# Fitting an antibody to a TfoX/Sxy family protein

A lone tryptophan sits on a strand at this binding site, among methionines, phenylalanines, lysines and glycine-rich loops. The target is a TfoX/Sxy family protein from Hyphomicrobiales, possibly a single domain of it, and the binder is an antibody Fv.

Target: MIEDPRFTAIADLFVDDSRVSHGTMMASYGLKVGGKIFAMLVGGRLVVKLPKPRVDALVAAGLAERFDPGHGRPMKEWASLIGDEPDWAGLAREAIAFVGASPVGRGLG

Starting antibody: VH: EVQLQQPGPVLVKPGPSVKISCKASGFTYNFDEIHWVKQSHGKSLEWIGLVFTLNGNTYYNQQFKGKATLTVDTSSSTAYMDLNSLTSEDSAVYYCTRELILTQDDPVWGTGTTVTVSS VL: QIVLTQSPALMAASPGEKVTITCSVSSSVKGADFHWYQQKSETSPKPWIYGTSNLASGVPVRFSGSGSGTSYSLTISSMEAEDAATYYCQQEYKSLRTFGGGTKLEIK

Co-folded model of the target and the binder:
Amino acid sequence: MIEDPRFTAIADLFVDDSRVSHGTMMASYGLKVGGKIFAMLVGGRLVVKLPKPRVDALVAAGLAERFDPGHGRPMKEWASLIGDEPDWAGLAREAIAFVGASPVGRGLG
Amino acid sequence: EVQLQQPGPVLVKPGPSVKISCKASGFTYNFDEIHWVKQSHGKSLEWIGLVFTLNGNTYYNQQFKGKATLTVDTSSSTAYMDLNSLTSEDSAVYYCTRELILTQDDPVWGTGTTVTVSS
Amino acid sequence: QIVLTQSPALMAASPGEKVTITCSVSSSVKGADFHWYQQKSETSPKPWIYGTSNLASGVPVRFSGSGSGTSYSLTISSMEAEDAATYYCQQEYKSLRTFGGGTKLEIK
């Protein structure tokens, strides 16, 4: 299994956070808080769950695309980061704050 | 809504293989994990492994490597588990479960398939 | 492999009684990776408590979970007849899932 060192660095931010579990899905690397994914590596890009206005801002700045899990319907609250400019660590911290504050229940993208 | 339909009980002889299906009515999402679990009579649950529906990649419990093969056919929304070299120790109820990656829904469990291996 | 040991294997409780079921883990795991399932006779297991203390959908508030590291518990504050079932603990720390042997809870 080939590891991505940039995502390993993101996972390491949370190694001592007892709320955070490291997903073990094949070819994907996900971090969960309260059973909910807030960050994952898909196709070499960090994908983070953020409030819709924040995703909109990142897309408008050319720093992200809305994440599409393969159904042709991009998700409103998931950003797939583009290139080297986005601050992966900062955005992962925004994502855990957003997801970790959500009540137990369904997340809609 | 997602429901995982598995076949009813099967009776098989020792030695050959059996292939168990797990069909999902809402399985058009390609960002899911399908896990398989064995429950022997009078024994606990044992995790067999998973298949990732996006690309067909698998992870296995080491105890089931070589025993079980997990696949998925996304065009038919069906996951499969193939058990080879059957012995009486393979007699159990086998469940599939679907875990959604992008939502916080609880895992969905299949109806279960009882496999009885007898000579 | 991480071994989960549930205690007791079998117990009975009267309606209204407080029930506690325990699960010991052979090495420390994160609470986020620790879960409970309920299984009734001839049905598939149901998610019950996830991440140590979070109730799955539809689980009555009389259920609670607690613990950390190597010691976890499921508690029913006031037993009801519908709570008679087998309860399994499960962990998924660092990719490998293992289950406890189950606790069969009967109504007196």

Nothing here is measured: the structures are modelled, and each effect on binding reflects how a prediction rates the interface. Residues are numbered sequentially along each chain, without a standard antibody scheme.

Initially, the heavy chain meets the target around Phe67, Pro69 and Trp78, while the light chain follows the target loop from Val15 to Thr24. Each candidate is made from, and compared with, the best design so far: the incumbent.

## What comes of heavy-chain tyrosine 29 to leucine and tyrosine 59 to isoleucine, with light-chain serine 95 to tyrosine?

The score is essentially level, so the starting design stays. Heavy-chain Leu29 gives up the hydrogen bond and packing with target His71, while Ile59 still rests on target Thr24 and Met26. Light-chain Tyr95 adds target Met25 to its Thr24 contact. The pose shifts, and gains may offset losses.

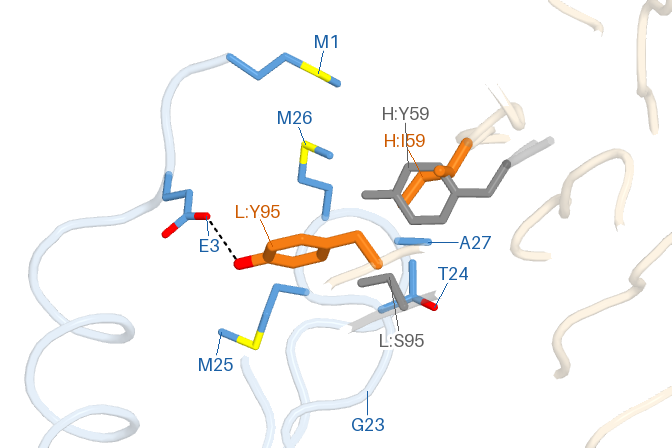
Light-chain serine 95 to tyrosine and heavy-chain tyrosine 59 to isoleucine near target Thr24 to Met26, with old side chains gray, new ones orange and the target blue. These views use one predicted model apiece and draw its polar contacts as dashes; the text counts only contacts that most of the models share.

## How do light-chain glycine 31 to glutamate, asparagine 54 to tyrosine and leucine 55 to tyrosine fare?

The predicted effect is positive, and this becomes the incumbent. All three positions had little or no contact. Now, in a shifted pose, Glu31 packs against target Ser18, and in CDR-L2, Tyr54 meets target Gly34 and Tyr55 target Arg106. Flat rings suit exposed glycine backbone and long arginine side chains, though no mutation can be credited alone.

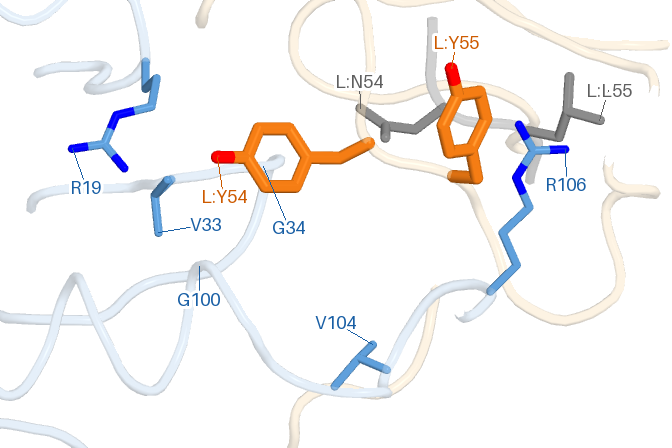
Light-chain asparagine 54 and leucine 55 to tyrosine, near target Gly34 and Arg106.

## What about heavy-chain leucine 102 to aspartate with light-chain serine 57 to threonine?

This candidate is inferior by the score. Heavy-chain Leu102, in CDR-H3, nestles against target Phe67, Pro69, Met75 and Trp78. Aspartate keeps only Met75 and trades a backbone hydrogen bond with Trp78 for one with target Lys49. A charge probably suits this greasy patch poorly. Light-chain 57 only grazes the target either way.

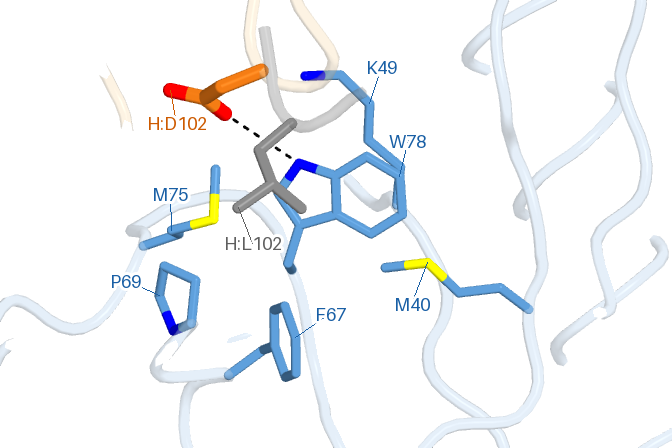
Heavy-chain leucine 102 to aspartate, among target Lys49, Phe67, Met75 and Trp78.

## Where do heavy-chain leucine 50 to alanine and leucine 102 to serine lead?

To a design expected to be a weaker binder. Position 50 has no steady contact before or after, while Ser102 retains only target Met75. Since neutral serine sheds the same packing as aspartate, missing hydrophobic bulk is a likely cause of both results.

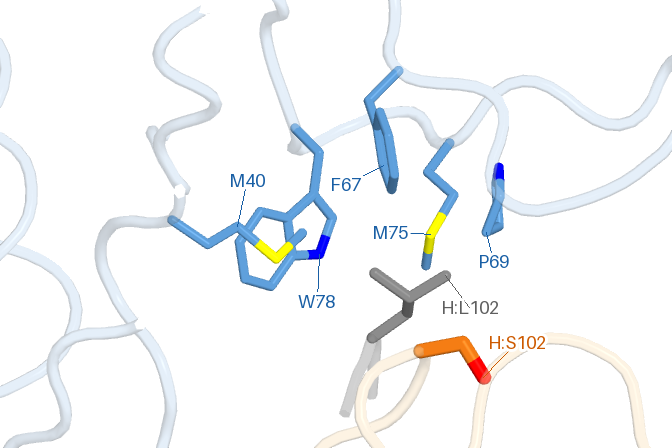
Heavy-chain leucine 102 to serine, near target Phe67, Pro69, Met75 and Trp78.

## What happens with heavy-chain asparagine 55 to tryptophan and light-chain tyrosine 54 to histidine?

The pair is computed to be unfavorable. Heavy-chain Trp55 merely brushes target Val42, where asparagine had no contact, and light-chain His54 still meets target Gly34. Those contacts explain little, but elsewhere heavy-chain Tyr29 loses target Pro69 and Met75, and Gln104 loses target Lys49.

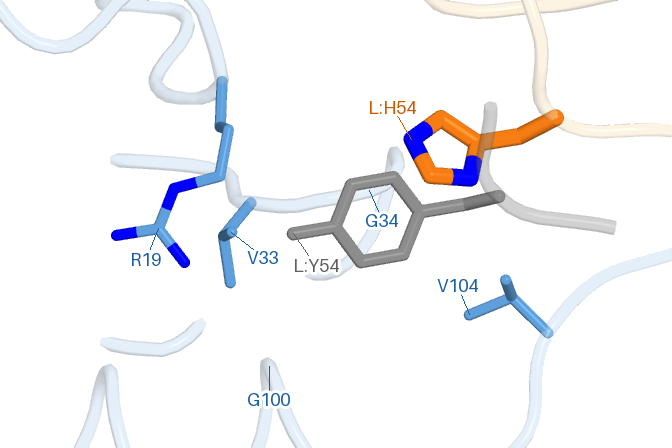
Light-chain tyrosine 54 to histidine, beside target Val33 and Gly34.

## How does the interface take light-chain lysine 30 to aspartate and serine 95 to glycine?

The predicted effect is negative. Lys30, in CDR-L1, hydrogen-bonds to the backbone of target Asp17 and Val20 and packs on Ser18. Aspartate loses all of this, plausibly because it is short and cannot donate hydrogen bonds to carbonyls. Gly95 also drops serine's faint contact with target Gly23 to Met25.

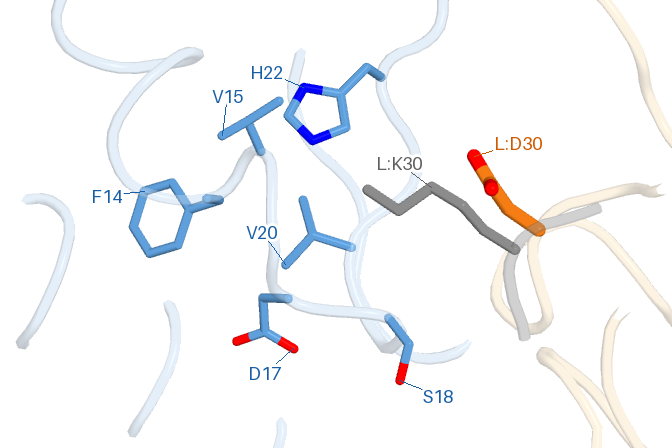
Light-chain lysine 30 to aspartate, near target Asp17, Ser18 and Val20.

## What follows from heavy-chain phenylalanine 31 to arginine and glutamate 33 to tyrosine?

The candidate is superior by the score and takes over as incumbent. Arg31, in CDR-H1, keeps target Phe67 and Pro69 and exchanges Met40 for Val42; arginine's long stem can stand in for hydrophobic packing. Tyr33 loses glutamate's contact with target Met25. The benefit may be indirect, since heavy-chain Glu99 gains a salt bridge with target Lys32, and Tyr59 picks up target Thr24.

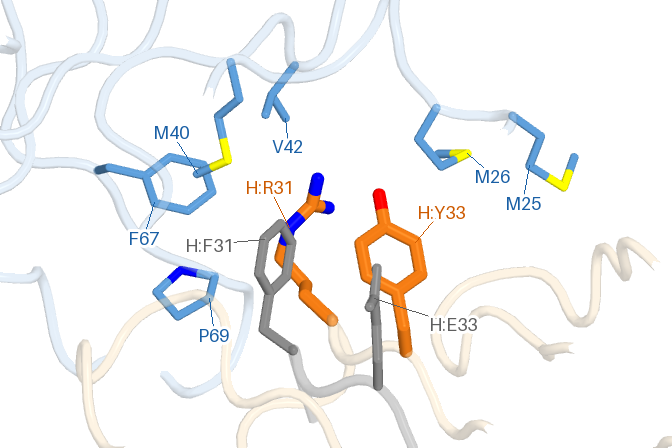
Heavy-chain phenylalanine 31 to arginine and glutamate 33 to tyrosine, near target Met25, Val42, Phe67 and Pro69.

## What do light-chain tyrosine 55 to tryptophan and alanine 56 to methionine do?

They give a much weaker predicted binder. Trp55 packs against target Val104 instead of Arg106, and Met56 adds just a glancing touch on target Gly34. Heavy-chain Tyr29 and Tyr59 lose packing too, suggesting that extra bulk here disturbs the wider fit.

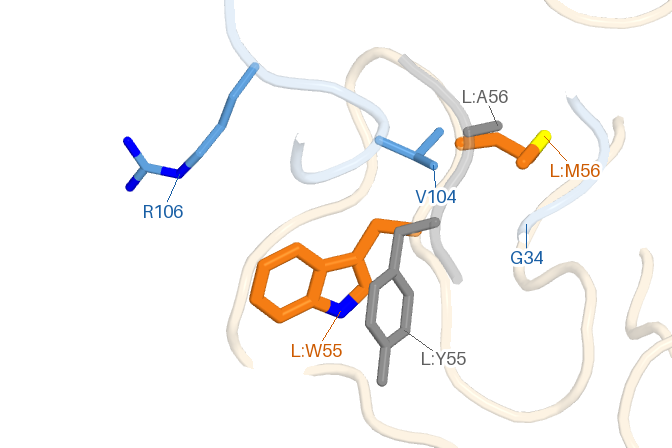
Light-chain tyrosine 55 to tryptophan and alanine 56 to methionine, near target Gly34, Val104 and Arg106.

## How about heavy-chain tyrosine 29 to arginine and phenylalanine 52 to lysine, with light-chain tyrosine 50 to arginine?

The computed effect is strongly unfavorable. Heavy-chain Tyr29's packing on target Pro69 and Met75 dwindles to passing contact with Pro69 and His71, as does light-chain Tyr50's on target Gly34. Heavy-chain Lys52 hardly reaches target Ala27, and Asp106 loses its salt bridge with target Lys36. Flexible, charged side chains may be poor substitutes for these rings.

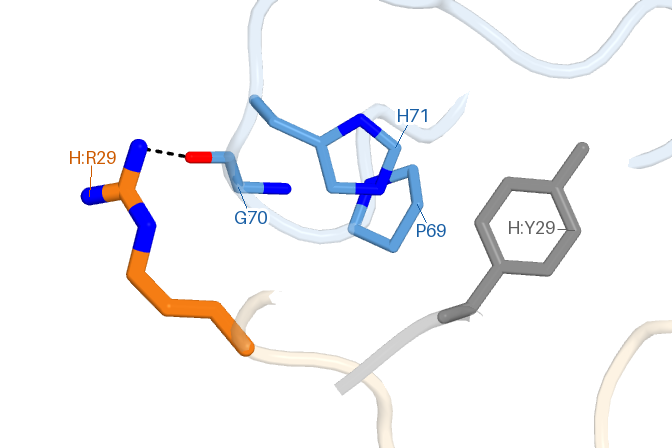
Heavy-chain tyrosine 29 to arginine near target Pro69 and His71, with the old binder overlaid on the new pose.

## What results from heavy-chain threonine 58 to tyrosine and light-chain tyrosine 54 to leucine?

This candidate is far inferior by the score. Light-chain Tyr54 spans target Val33, Gly34 and Gly100 in the incumbent, whereas leucine reaches only Gly34. Heavy-chain Tyr58 loses threonine's marginal contact with target Met25. With the histidine result, this suggests that light-chain 54 prefers a larger ring, though neither mutation was tried alone.

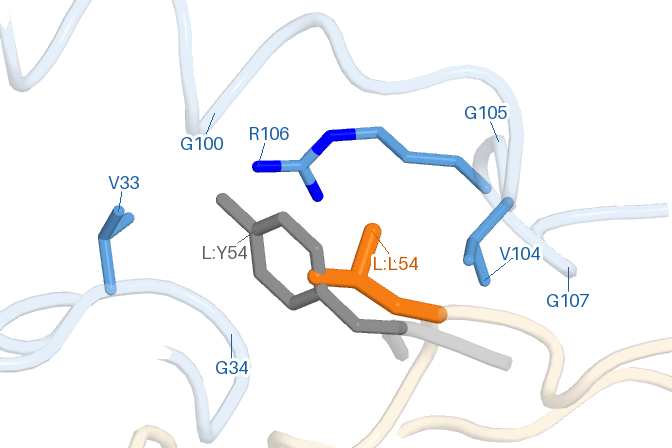
Light-chain tyrosine 54 to leucine, near target Val33, Gly34 and Gly100.

## How do heavy-chain tyrosine 29 to threonine and light-chain serine 95 to histidine compare?

Predicted binding is weaker. Heavy-chain Thr29 holds target Pro69 but loses Met75, probably for lack of reach. Light-chain His95 packs against target Met25, surrendering serine's packing and hydrogen bond at Thr24. A new hydrogen bond from heavy-chain Asn30 to the target's Pro69 backbone evidently does not compensate.

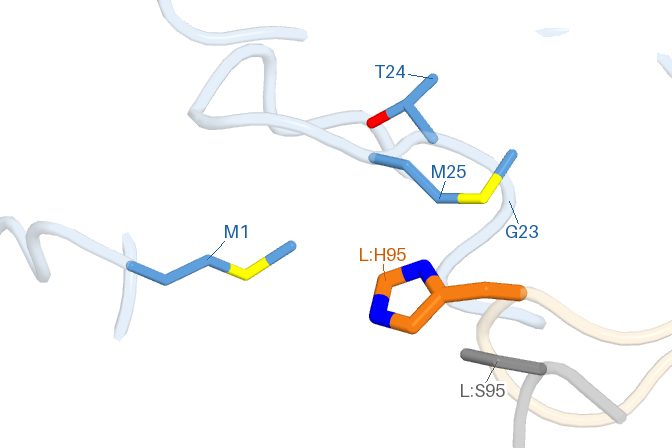
Light-chain serine 95 to histidine, beside target Thr24 and Met25.

## What of heavy-chain glutamine 104 to tryptophan, with light-chain tyrosine 54 to serine and tyrosine 55 to methionine?

The predicted effect is sharply negative, and the complex cannot be modelled reliably. In the incumbent, heavy-chain Gln104 packs against target Lys36 and Lys49 and hydrogen-bonds with Lys36 and Ile37. Tryptophan may crowd that polar spot just as both light-chain rings are removed, but the new contacts are unknown.

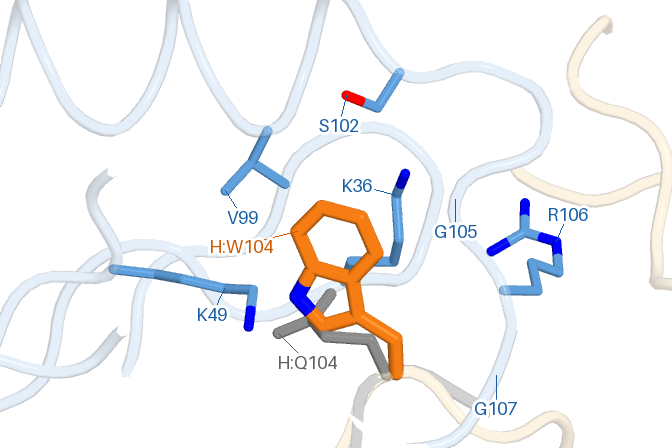
Heavy-chain glutamine 104 to tryptophan, near target Lys36 and Lys49.

## What is the effect of heavy-chain tyrosine 29 to leucine and tyrosine 59 to alanine?

A much weaker binder is expected. Leu29 lets go of target Pro69 and Met75, and Ala59 of target Thr24 and Met25. The heavy-chain Asp106 salt bridge to target Lys36 also disappears. Leu29 appeared in the level first candidate, so the small alanine or the changed context may matter more.

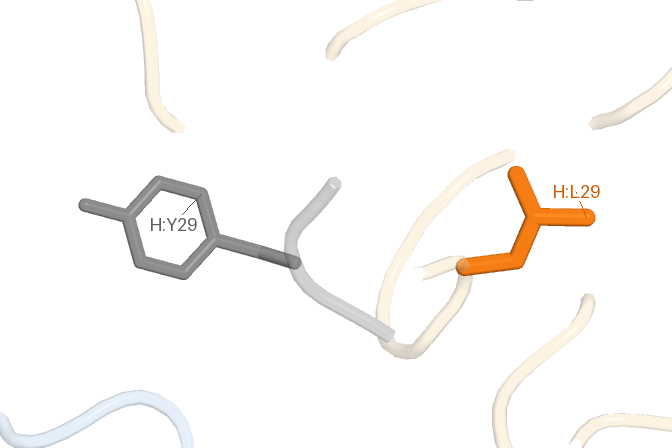
Heavy-chain tyrosine 29 to leucine, with the old binder overlaid on the new pose and no target residue close enough to draw.

## Where do heavy-chain tyrosine 59 to phenylalanine and glutamine 104 to valine leave the design?

Far behind by the score, with no dependable pose. Phe59 removes only a hydroxyl from the ring that lay on target Thr24 and Met25. Val104 removes the amide that could bond to the target's Ile37 backbone. Both candidates replacing Gln104 lose a reliable pose, which casts suspicion there without isolating it.

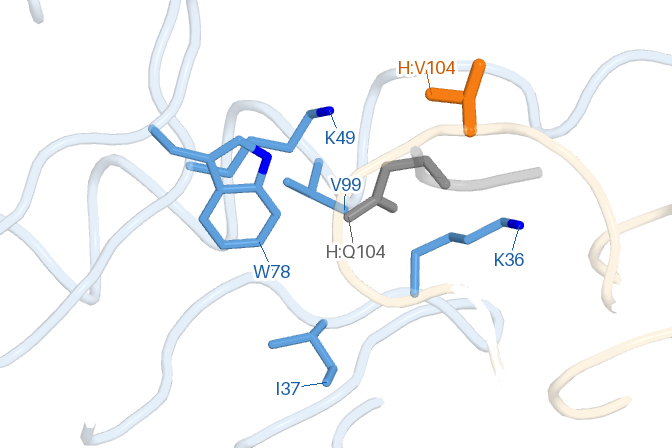
Heavy-chain glutamine 104 to valine, near target Lys36, Ile37 and Lys49.

## What do light-chain aspartate 33 to threonine and serine 95 to tyrosine bring?

The pair is computed to be favorable and becomes the incumbent. Thr33 forfeits aspartate's hydrogen bond to target Ser21. Tyr95, in CDR-L3, loses serine's bond to target Thr24 but spreads across His22, Thr24, Met25 and Met26, with a backbone hydrogen bond to His22. Heavy-chain Tyr33 now packs on target Thr24 and Met25 and bonds to Ser28, although Gln104 loses its Ile37 bond and Lys36 packing. Tyr95 covered less in the first candidate, so its value probably depends on its surroundings.

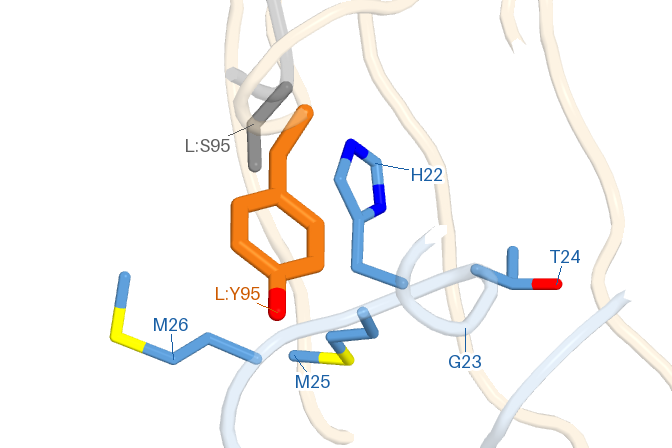
Light-chain serine 95 to tyrosine, along target His22 to Met26.

## How do heavy-chain isoleucine 101 to methionine and light-chain tyrosine 95 to leucine play out?

The predicted effect is heavily negative. Heavy-chain Met101 meets target Ile37 as isoleucine did, but light-chain Leu95 keeps only target Met25. Heavy-chain Tyr33 loses its hydrogen bond to target Ser28, and Leu100 and Thr103 lose theirs to target Lys36. Leucine seems too compact to cover the loop as tyrosine does.

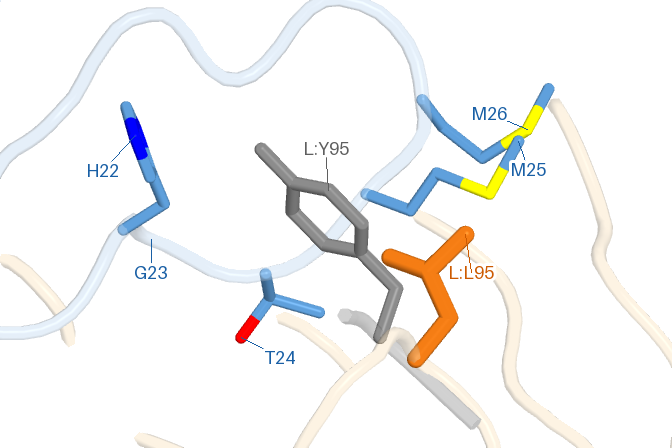
Light-chain tyrosine 95 to leucine, along target His22 to Met26.

## What happens with heavy-chain phenylalanine 27 to proline and light-chain alanine 32 to glutamine?

The candidate is markedly inferior by the score, and its pose is uncertain. Light-chain Ala32 lies against target Arg19, Val20 and Ser21, with a backbone-to-backbone hydrogen bond to Ser18, so glutamine may not fit. Heavy-chain Phe27 has no steady target contact, but proline could distort CDR-H1.

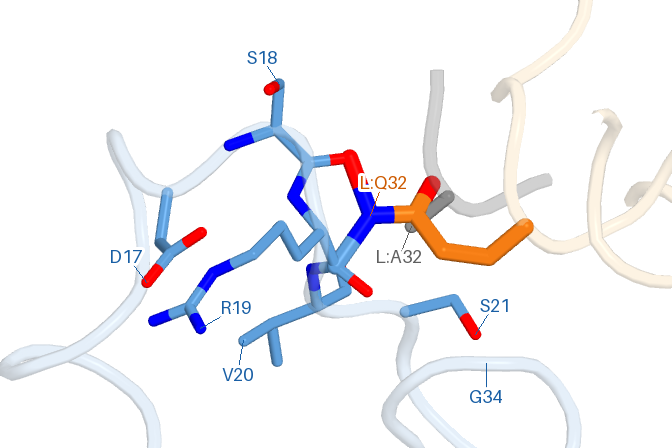
Light-chain alanine 32 to glutamine, beside target Ser18 to Ser21.

## What the target wants

The best design carries heavy-chain Arg31 and Tyr33 with light-chain Glu31, Thr33, Tyr54, Tyr55 and Tyr95. It is far superior to the start by the score, with a confidently predicted interface.

Final antibody: VH: EVQLQQPGPVLVKPGPSVKISCKASGFTYNRDYIHWVKQSHGKSLEWIGLVFTLNGNTYYNQQFKGKATLTVDTSSSTAYMDLNSLTSEDSAVYYCTRELILTQDDPVWGTGTTVTVSS VL: QIVLTQSPALMAASPGEKVTITCSVSSSVKEATFHWYQQKSETSPKPWIYGTSYYASGVPVRFSGSGSGTSYSLTISSMEAEDAATYYCQQEYKYLRTFGGGTKLEIK

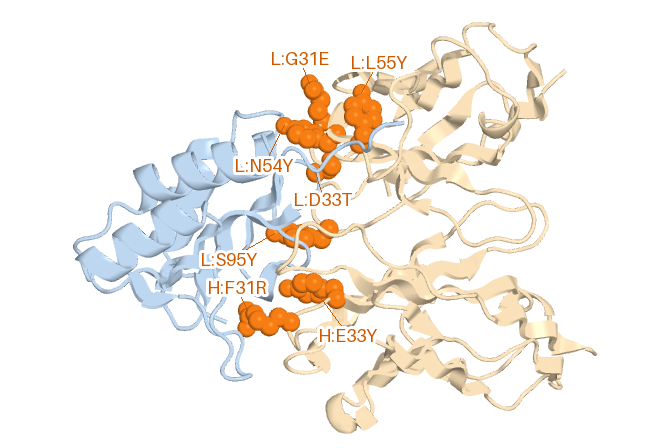
The final complex, with the target pale blue, the binder pale orange and mutated side chains as orange spheres.

Because mutations came in groups, individual preferences are inferences. The predictions favor hydrophobic bulk at heavy-chain 102, against target Phe67, Pro69 and Trp78, flanked by Tyr29 and the long Arg31. They favor tyrosines along the target's loops: light-chain 54 on Gly34, 55 on Arg106, and 95, together with heavy-chain 33, around Thr24 and Met25.

The favored polar contacts are light-chain Lys30 on the target backbone between Phe14 and Val20, heavy-chain Glu99 opposite target Lys32, and the CDR-H3 backbone on target Lys36. Light-chain 32 appears best kept small, and heavy-chain 104 as glutamine.

The predictions discourage small polar residues at heavy-chain 102, bulky or branched hydrophobic ones at heavy-chain 104, an acid at light-chain 30, and replacing the contacting light-chain tyrosines, even with a larger ring.